A protein surface that mixes very small side chains with charged ones poses a chemical problem: a binder must fit closely against shallow nonpolar patches while offering partners to the charges beside them. This site, on a ketosteroid isomerase homolog from Rheinheimera, was such a surface, largely helical and rich in alanine. The binder was an antibody Fv. Nothing here was measured: the structures were computed, and each effect came from comparing modelled interfaces.

Target sequence: MTTKQVCQPAESPLWQGEFSEQDKHDIEQLRAGQAAAIVAGDASAYAELCSDDIQLLIPSKELVSGKTAFLQVEQALFRSASFTGFEKQPALVVRSGDLAYEVGVQQVQIKNQADAAGVYAARQKYTHIFRCTRQGWRFAVLMSNPNE

Starting antibody: VH: DVQLQESGPSLVKPSQTLSLTCSVTGDPSKIARLSWIRKFPGNRLEYMGYVFLGDSTYYNPSLKSRISITRDTSKNQYYLDLNSVTTEDTATYYCANGILLYWGQGTLVTVSA VL: DIVLTQSPATLSVTPGNSVSLSCRASQSVSESLHWYQQKSHESPRLLIKYVDGLLSGIPSRFRGRGRGTRFRLSINSVETEDFGMYFCQQSLLGLYTFGGGTKLEIK

A model of the two together, with the target as the first chain:
């Protein structure tokens, strides 16, 4: 006689590897902090969530390496545009040692400073890598690309 | 829209602790870091510090052991405590977001015997 | 600490004329330099972020330029509502600091 377990919707995101509850909480706080910094247009807050050797990989831009360059690039972005919305739906987070990677989708809404009537919205997919440092978890790699 | 408003006593005696509250209304997502700034008589502005997510703080070194900036996210309130005040702490105190775009209206605090 | 020195301390101008306000940093702040206006009994108002990034709702007669250690705020054809205090502020790493201000007043 086979006992079937009632299927429940999977918790999102799926966590694979050795995550403590504190690890999950810290990564969730990084994700929330990223969204808050972006919507506030606060590049310094965003850089605080990153490791010193942060790598930023986004379409149509050269590779950005290190916190100083990251800060300058994000400052330039927030100078020219406002993010009126930023939401992430992580699907999978995988840990191996002091690294973890997250895969998911995100939605952005941007109001361009030069076009007061224009709002740009996009769906993106992303891979973000976290590093566990002595100061806690930090973004180490930020990579995203639009679906379109 | 986000609105910030400072509240607290307008008169504090020397050696006491100055305690202020910043209340955030409207869209709190516009507040990533919450900053405190003061303006002295004579129009000199001084950045005092901020609090951020995870209760991470940064304080002006000149205020280091006297200042505490805290928050209560359930109330959308932020707090400034400045210990052991002197008459040189008389100023108008402002809260603002991290990029100093949204400011409260300011509250004058006089430190006088 | 990065010291910002603003000059002149006071600038008297007839409405309709143009002015330029100076901010000099004790060391390079790259492009992390911002300008604020403060009128009597009001909070500071951010005019320009990152040297030349004009905020929404700020008149186009305000323009910023500079890089590194020397920065200027220009106001073309000053209007009566422009009188008040102007502050520069740097946001490079560490402690934010403000200049001592320039008072723009009617001649």
């Amino acid at each position: 006689m086979t006992t079937k377990q009632v299927c429940q919707p999977a918790e999102s995101p799926l966590w694979q590897g050795e995550f403590s509850e504190q690890d999950k909480h810290d990564i969730e706080q990084l994700r929330a902090g990223q969204a808050a910094a972006i919507v506030a247009g606060d590049a310094s807050a965003y850089a605080e969530l990153c490791s010193d050797d942060i790598q930023l990989l986004i379409p149509s831009k050269e590779l950005v390496s290190g916190k100083t360059a990251f800060l300058q690039v994000e400052q330039a972005l927030f100078r020219s545009a406002s993010f009126t919305g930023f939401e992430k739906q992580p699907a999978l987070v995988v840990r191996s040692g002091d690294l973890a990677y997250e895969v998911g989708v995100q939605q952005v809404q941007i109001k361009n400073q030069a076009d007061a009537a224009g709002v740009y919205a996009a769906r993106q997919k992303y891979t973000h890598i976290f590093r566990c440092t002595r100061q806690g978890w930090r973004f180490a790699v930020l990579m995203s690309n639009p679906n379109e | 829209d986000v609105q910030l408003q400072e509240s607290g006593p307008s008169l504090v005696k020397p050696s006491q602790t100055l305690s202020l509250t910043c209340s955030v209304t409207g869209d709190p997502s516009k507040i990533a870091r919450l900053s405190w700034i003061r303006k002295f008589p004579g129009n000199r502005l001084e950045y005092m510090g901020y609090v951020f997510l995870g209760d991470s703080t940064y304080y002006n070194p000149s205020l280091k052991s006297r200042i505490s900036i805290t928050r209560d996210t359930s109330k959308n309130q932020y707090y400034l405590d400045l210990n052991s005040v002197t008459t040189e702490d008389t100023a108008t105190y402002y809260c603002a977001n991290g990029i100093l775009l949204y400011w409260g209206q300011g509250t004058l605090v006089t430190v006088s015997a | 600490d990065i010291v910002l020195t603003q000059s002149p301390a006071t600038l008297s101008v007839t409405p309709g004329n143009s002015v330029s306000l100076s901010c000099r940093a004790s060391q390079s702040v790259s492009e992390s330099l911002h300008w604020y206006q403060q009128k009597s009994h009001e909070s500071p108002r951010l005019l320009i972020k990152y040297v030349d990034g004009l905020l929404s709702g700020i008149p186009s007669r305000f323009r910023g330029r500079g890089r590194g250690t020397r920065f200027r705020l220009s106001i073309n054809s000053v209007e009566t509502e422009d009188f008040g205090m102007y502050f520069c502020q740097q946001s490079l790493l560490g402690l934010y600091t403000f200049g001592g201000g320039t008072k723009l007043e009617i001649k």

Residues are numbered sequentially along each chain, not by an antibody convention. In the starting model, the heavy chain lay against the target's Ala36, Ala45 and Leu49 and made polar contacts with its Asp42 and Glu48, while the light chain gathered around target Arg79. Each mutant was built on the best design so far and compared with it.

Heavy-chain Ser29Leu, in CDR-H1, was predicted to be beneficial. Serine had only grazed the target's Ala36 and Val39, whereas leucine packed against both and reached Ala35 as well. These helical residues offer only hydrocarbon side chains, so a longer, nonpolar partner probably buried surface that the small hydroxyl-bearing serine had left open. This mutant became the best design so far.

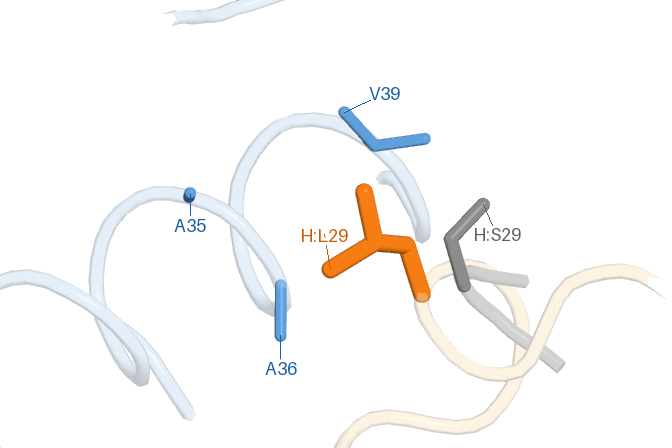
Heavy-chain Ser29Leu, with the old side chain in gray, the new one in orange, and target residues Ala35, Ala36 and Val39 in blue. These views use one predicted model apiece and draw its polar contacts as dashes; the description keeps to bonds found in a majority of the models.

With heavy-chain Arg33Lys, also in CDR-H1, predicted affinity fell. Arginine had formed a salt bridge with target Asp42. Lysine kept the packing on target Ala45 but turned to other partners, hydrogen bonding to Ser44 and pairing with Glu48. Conserving the charge was not enough, perhaps because arginine's broad guanidinium group suited Asp42 particularly well. Arginine was retained.

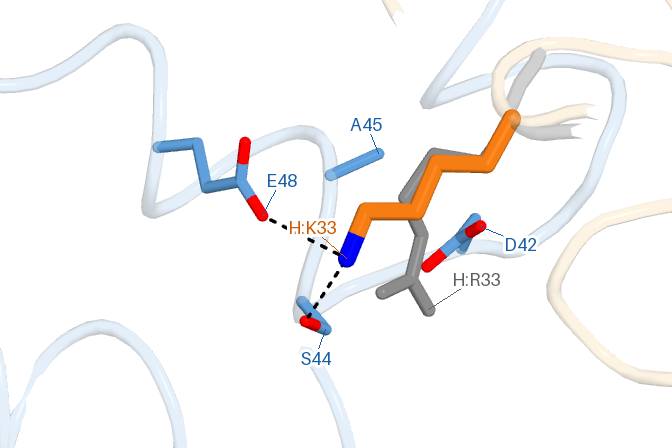
Heavy-chain Arg33Lys beside target Asp42, Ser44, Ala45 and Glu48.

Heavy-chain Ile99Asn/light-chain Tyr50Trp was predicted to be strongly deleterious. In CDR-H3, asparagine still packed on target Asp42, as isoleucine had, and added hydrogen bonds to the backbone of Ala40 and Gly41. In CDR-L2, tryptophan kept tyrosine's packing on target Gln75 and Arg79 but lost a backbone hydrogen bond to Arg79. New hydrogen bonds need not repay the cost of stripping water from an amide, though this pair could not show which substitution was responsible. Both were dropped.

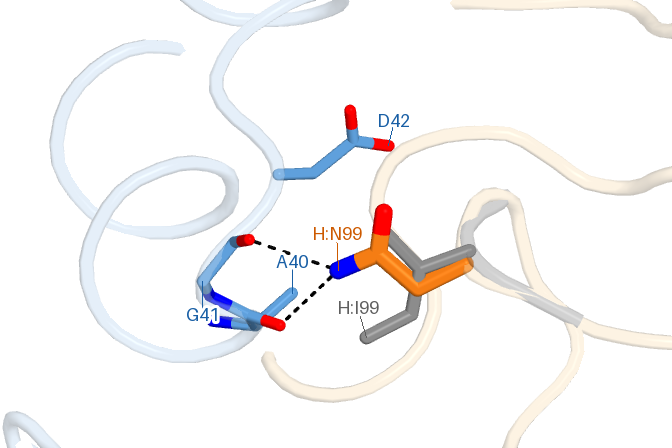
Heavy-chain Ile99Asn at target Ala40, Gly41 and Asp42.

Predicted binding was stronger for heavy-chain Leu53Phe/light-chain Gly94Lys. In CDR-H2, leucine had packed on target Gln29, which phenylalanine only brushed. In CDR-L3, glycine had made no consistent contact, and lysine came just within reach of target Glu48. A positive charge near that acid may have been favorable, but such faint contacts did not explain the gain, and neither substitution could be credited alone. Both were carried forward in the new best design so far.

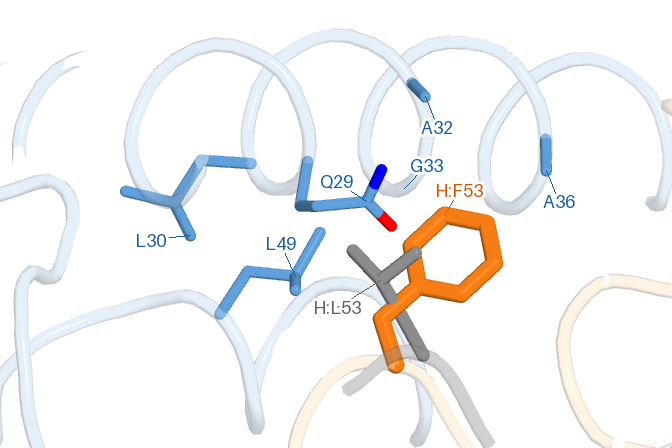
Heavy-chain Leu53Phe near target Gln29, Gly33, Ala36 and Leu49.

Heavy-chain Tyr50Trp, in CDR-H2, was predicted to be neutral. Tyrosine had both packed on target Glu48 and hydrogen bonded to it, while tryptophan kept only the packing. Nearby, heavy-chain Phe52 gained contact with target Gly33, and heavy-chain Phe53 with Ala36. The larger ring and these additions may have offset the missing bond. With no net gain, tyrosine stayed.

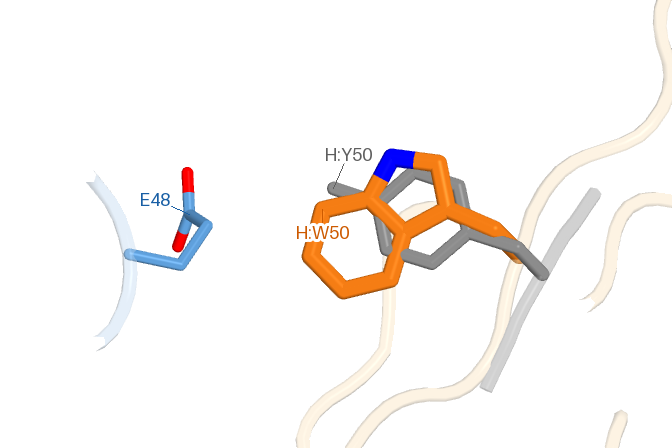
Heavy-chain Tyr50Trp next to target Glu48.

For heavy-chain Ala32Met/Phe53Tyr, predicted affinity fell sharply. Ala32, in CDR-H1, had sat against target Ala36, and Phe53 had lightly touched target Gln29. The mutant could not be placed reliably on the target, so its contacts were unknown. Methionine may have been too large for a spot where alanine met alanine, but the added tyrosine hydroxyl could not be excluded as a cause. Neither was kept.

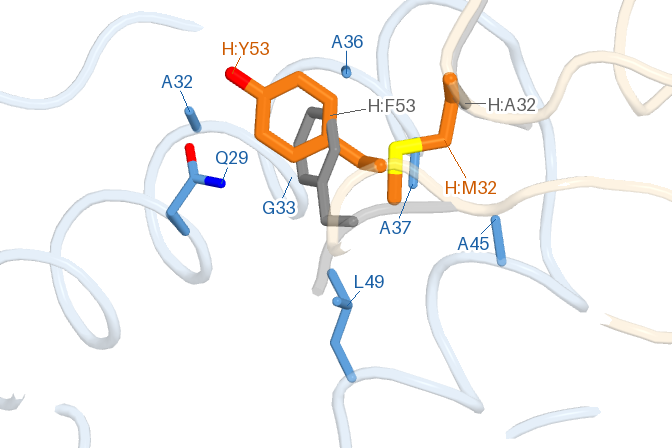
Heavy-chain Ala32Met/Phe53Tyr, with target residues including Gln29, Gly33, Ala36 and Ala45.

Heavy-chain Arg33Ile was expected to hurt badly and was discarded. It removed the side chain that had paired with target Asp42 and rested on Ala45, and no dependable arrangement of the complex emerged. Isoleucine is short, branched and uncharged, so it cannot form a salt bridge. Together with the milder loss for lysine, this suggested that the position needed a positive charge, preferably arginine's.

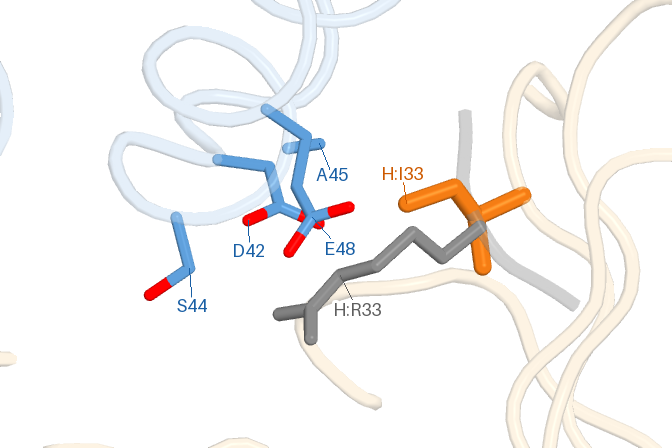
Heavy-chain Arg33Ile near target Asp42, Ser44, Ala45 and Glu48.

Light-chain Leu54Ile, in CDR-L2, left predicted binding essentially unchanged. In the best design so far, leucine had no persistent contact with the target, and isoleucine merely skimmed Gln113. Exchanging similar nonpolar side chains at the rim presumably altered little buried surface. Leucine remained.

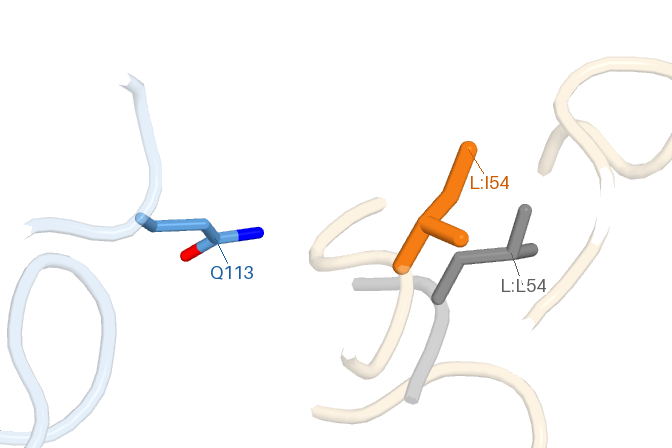
Light-chain Leu54Ile beside target Gln113.

Predicted binding was weaker with heavy-chain Leu29Ile/light-chain Val29Ile. The heavy-chain isoleucine still packed on target Ala36 and Val39 but no longer on Ala35. The light-chain position, in CDR-L1, made no stable target contact with either residue. Isoleucine branches closer to the backbone than leucine and may have covered the patch less fully, although an indirect light-chain effect remained possible. The pair was rejected.

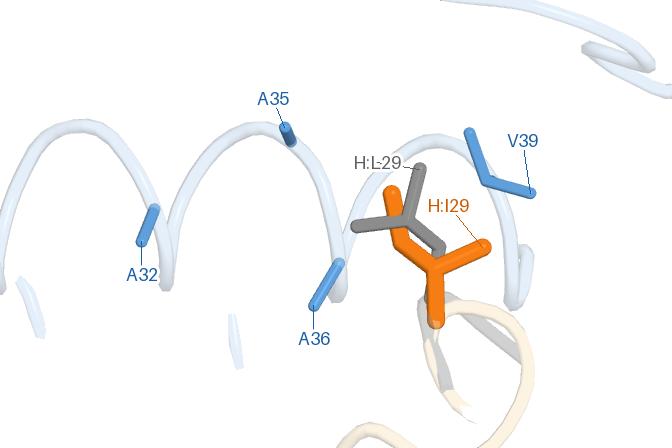
Heavy-chain Leu29Ile against target Ala35, Ala36 and Val39.

Heavy-chain Phe52Thr, in CDR-H2, was predicted to be deleterious. The phenyl ring had spanned target Ala45, Glu48 and Leu49, of which threonine reached only Glu48. Heavy-chain Tyr50 also lost its packing on Glu48, while heavy-chain Ala32 gained contact with target Ala37. A small polar residue apparently could not replace a broad nonpolar face on this helix, and phenylalanine was kept.

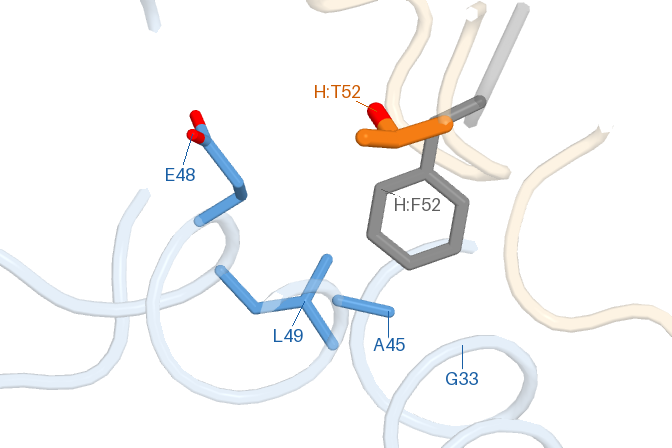
Heavy-chain Phe52Thr facing target Ala45, Glu48 and Leu49.

Heavy-chain Tyr50Phe caused a large drop in predicted affinity. Without the hydroxyl, the ring lost both its hydrogen bond and its packing with target Glu48, and a new contact between heavy-chain Phe53 and target Ala36 did not compensate. Tryptophan had also lacked the bond but had stayed against Glu48. What seemed to matter was remaining engaged with that residue, whether through a hydroxyl or a larger ring. Tyrosine again stayed.

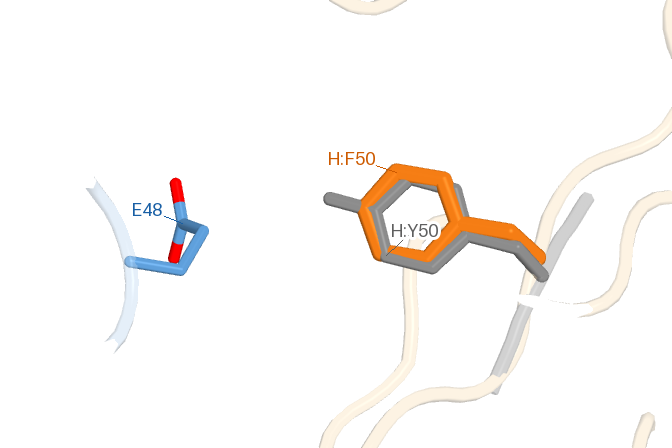
Heavy-chain Tyr50Phe near target Glu48.

Light-chain Tyr50Leu was expected neither to help nor to hurt. Leucine still packed on target Arg79, but the backbone hydrogen bond disappeared, as did the salt bridge from light-chain Glu31 to Arg79. Light-chain Lys49, a framework residue, gained packing on that arginine. Contacts around this flexible side chain seemed partly interchangeable, and an aromatic ring was not essential. The substitution was not adopted.

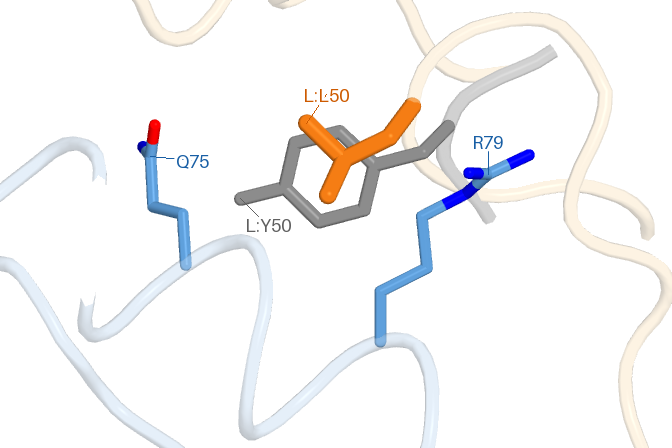
Light-chain Tyr50Leu beside target Gln75 and Arg79.

Heavy-chain Phe53Met/light-chain Tyr50Trp was predicted to be neutral and was set aside. Methionine traded a faint contact with target Gln29 for packing on target Ala32 and Gly33. Tryptophan preserved both the packing and the backbone hydrogen bond with target Arg79, and added packing on Gln75. The extra contacts brought no predicted benefit. Tryptophan's tolerance here cast suspicion on heavy-chain Ile99Asn in the earlier pair, although the companion substitutions and background differed.

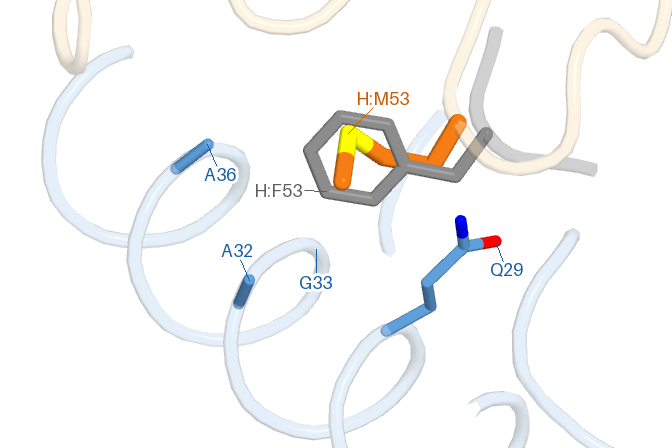
Heavy-chain Phe53Met near target Gln29, Ala32, Gly33 and Ala36.

Predicted affinity fell with heavy-chain Phe52Tyr/Ile99Asn. Tyrosine kept the ring's packing on target Ala45, Glu48 and Leu49 and added a hydrogen bond to the Ala45 backbone. Asparagine again bonded to the backbone of target Ala40 and Gly41, but lost isoleucine's packing on Asp42. Burying these polar groups may have cost more than their bonds returned. Both mutants containing Asn99 had fared worse, though it was never tested alone. Neither substitution was retained.

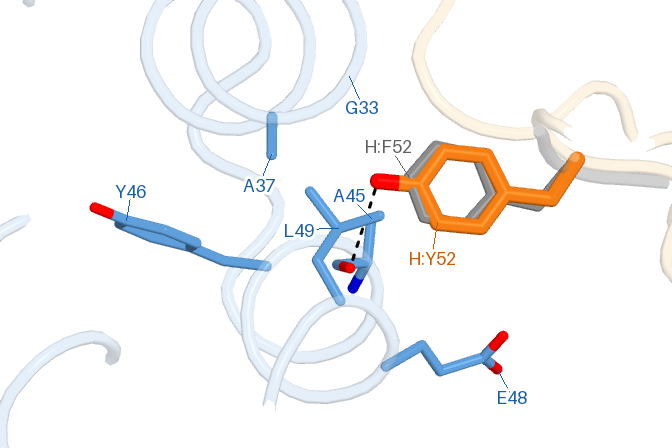
Heavy-chain Phe52Tyr among target residues including Ala45, Tyr46, Glu48 and Leu49.

Heavy-chain Leu29Val made predicted binding much weaker, so leucine stayed. Valine lost target Ala35 and only just reached Ala36 and Val39, much like the original serine. Nonpolar character alone therefore seemed insufficient: the side chain also needed the length to reach the helix, which fitted isoleucine's partial coverage.

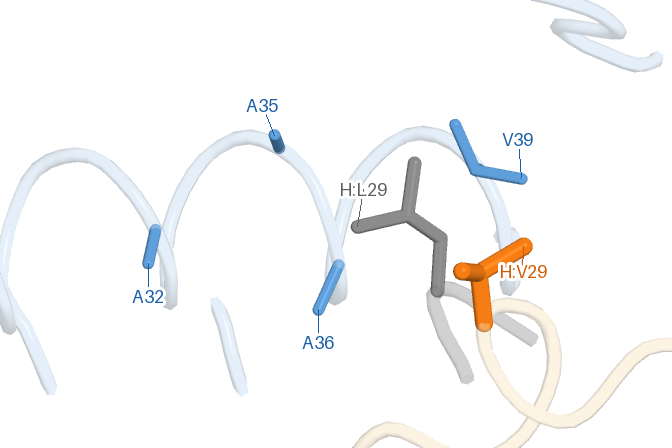
Heavy-chain Leu29Val opposite target Ala35, Ala36 and Val39.

The best design overall carried heavy-chain Ser29Leu/Leu53Phe and light-chain Gly94Lys. Its predicted binding was far stronger than that of the starting antibody, and its interface was modelled with confidence.

Final antibody: VH: DVQLQESGPSLVKPSQTLSLTCSVTGDPLKIARLSWIRKFPGNRLEYMGYVFFGDSTYYNPSLKSRISITRDTSKNQYYLDLNSVTTEDTATYYCANGILLYWGQGTLVTVSA VL: DIVLTQSPATLSVTPGNSVSLSCRASQSVSESLHWYQQKSHESPRLLIKYVDGLLSGIPSRFRGRGRGTRFRLSINSVETEDFGMYFCQQSLLKLYTFGGGTKLEIK

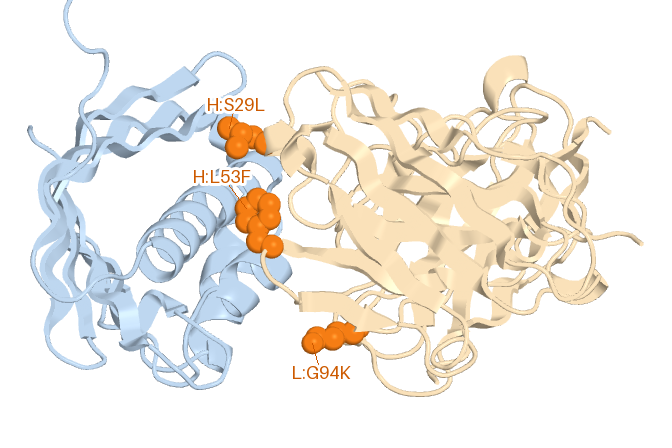
The final complex, with the target in pale blue, the antibody in pale orange and the side chains that differ from the start as orange spheres.

For this target, the predictions favored nonpolar side chains that reached its shallow helical patches: leucine at heavy-chain 29 over target Ala35, Ala36 and Val39, and phenylalanine at heavy-chain 52 over target Ala45, Glu48 and Leu49. For the target's acids, they favored heavy-chain Arg33 paired with Asp42, and tyrosine or tryptophan at heavy-chain 50 against Glu48. Target Arg79 was held by light-chain Glu31, Asp52 and Tyr50, with more latitude at that tyrosine. Heavy-chain Phe53 and light-chain Lys94 were supported only as a pair.

The predictions argued against shortening heavy-chain 29 or 52, replacing heavy-chain Arg33, or removing the hydroxyl of heavy-chain Tyr50. Less certainly, they favored keeping heavy-chain 32 small and heavy-chain 99 nonpolar, and avoiding the exchange of a well-fitting nonpolar side chain for a polar one merely to add hydrogen bonds.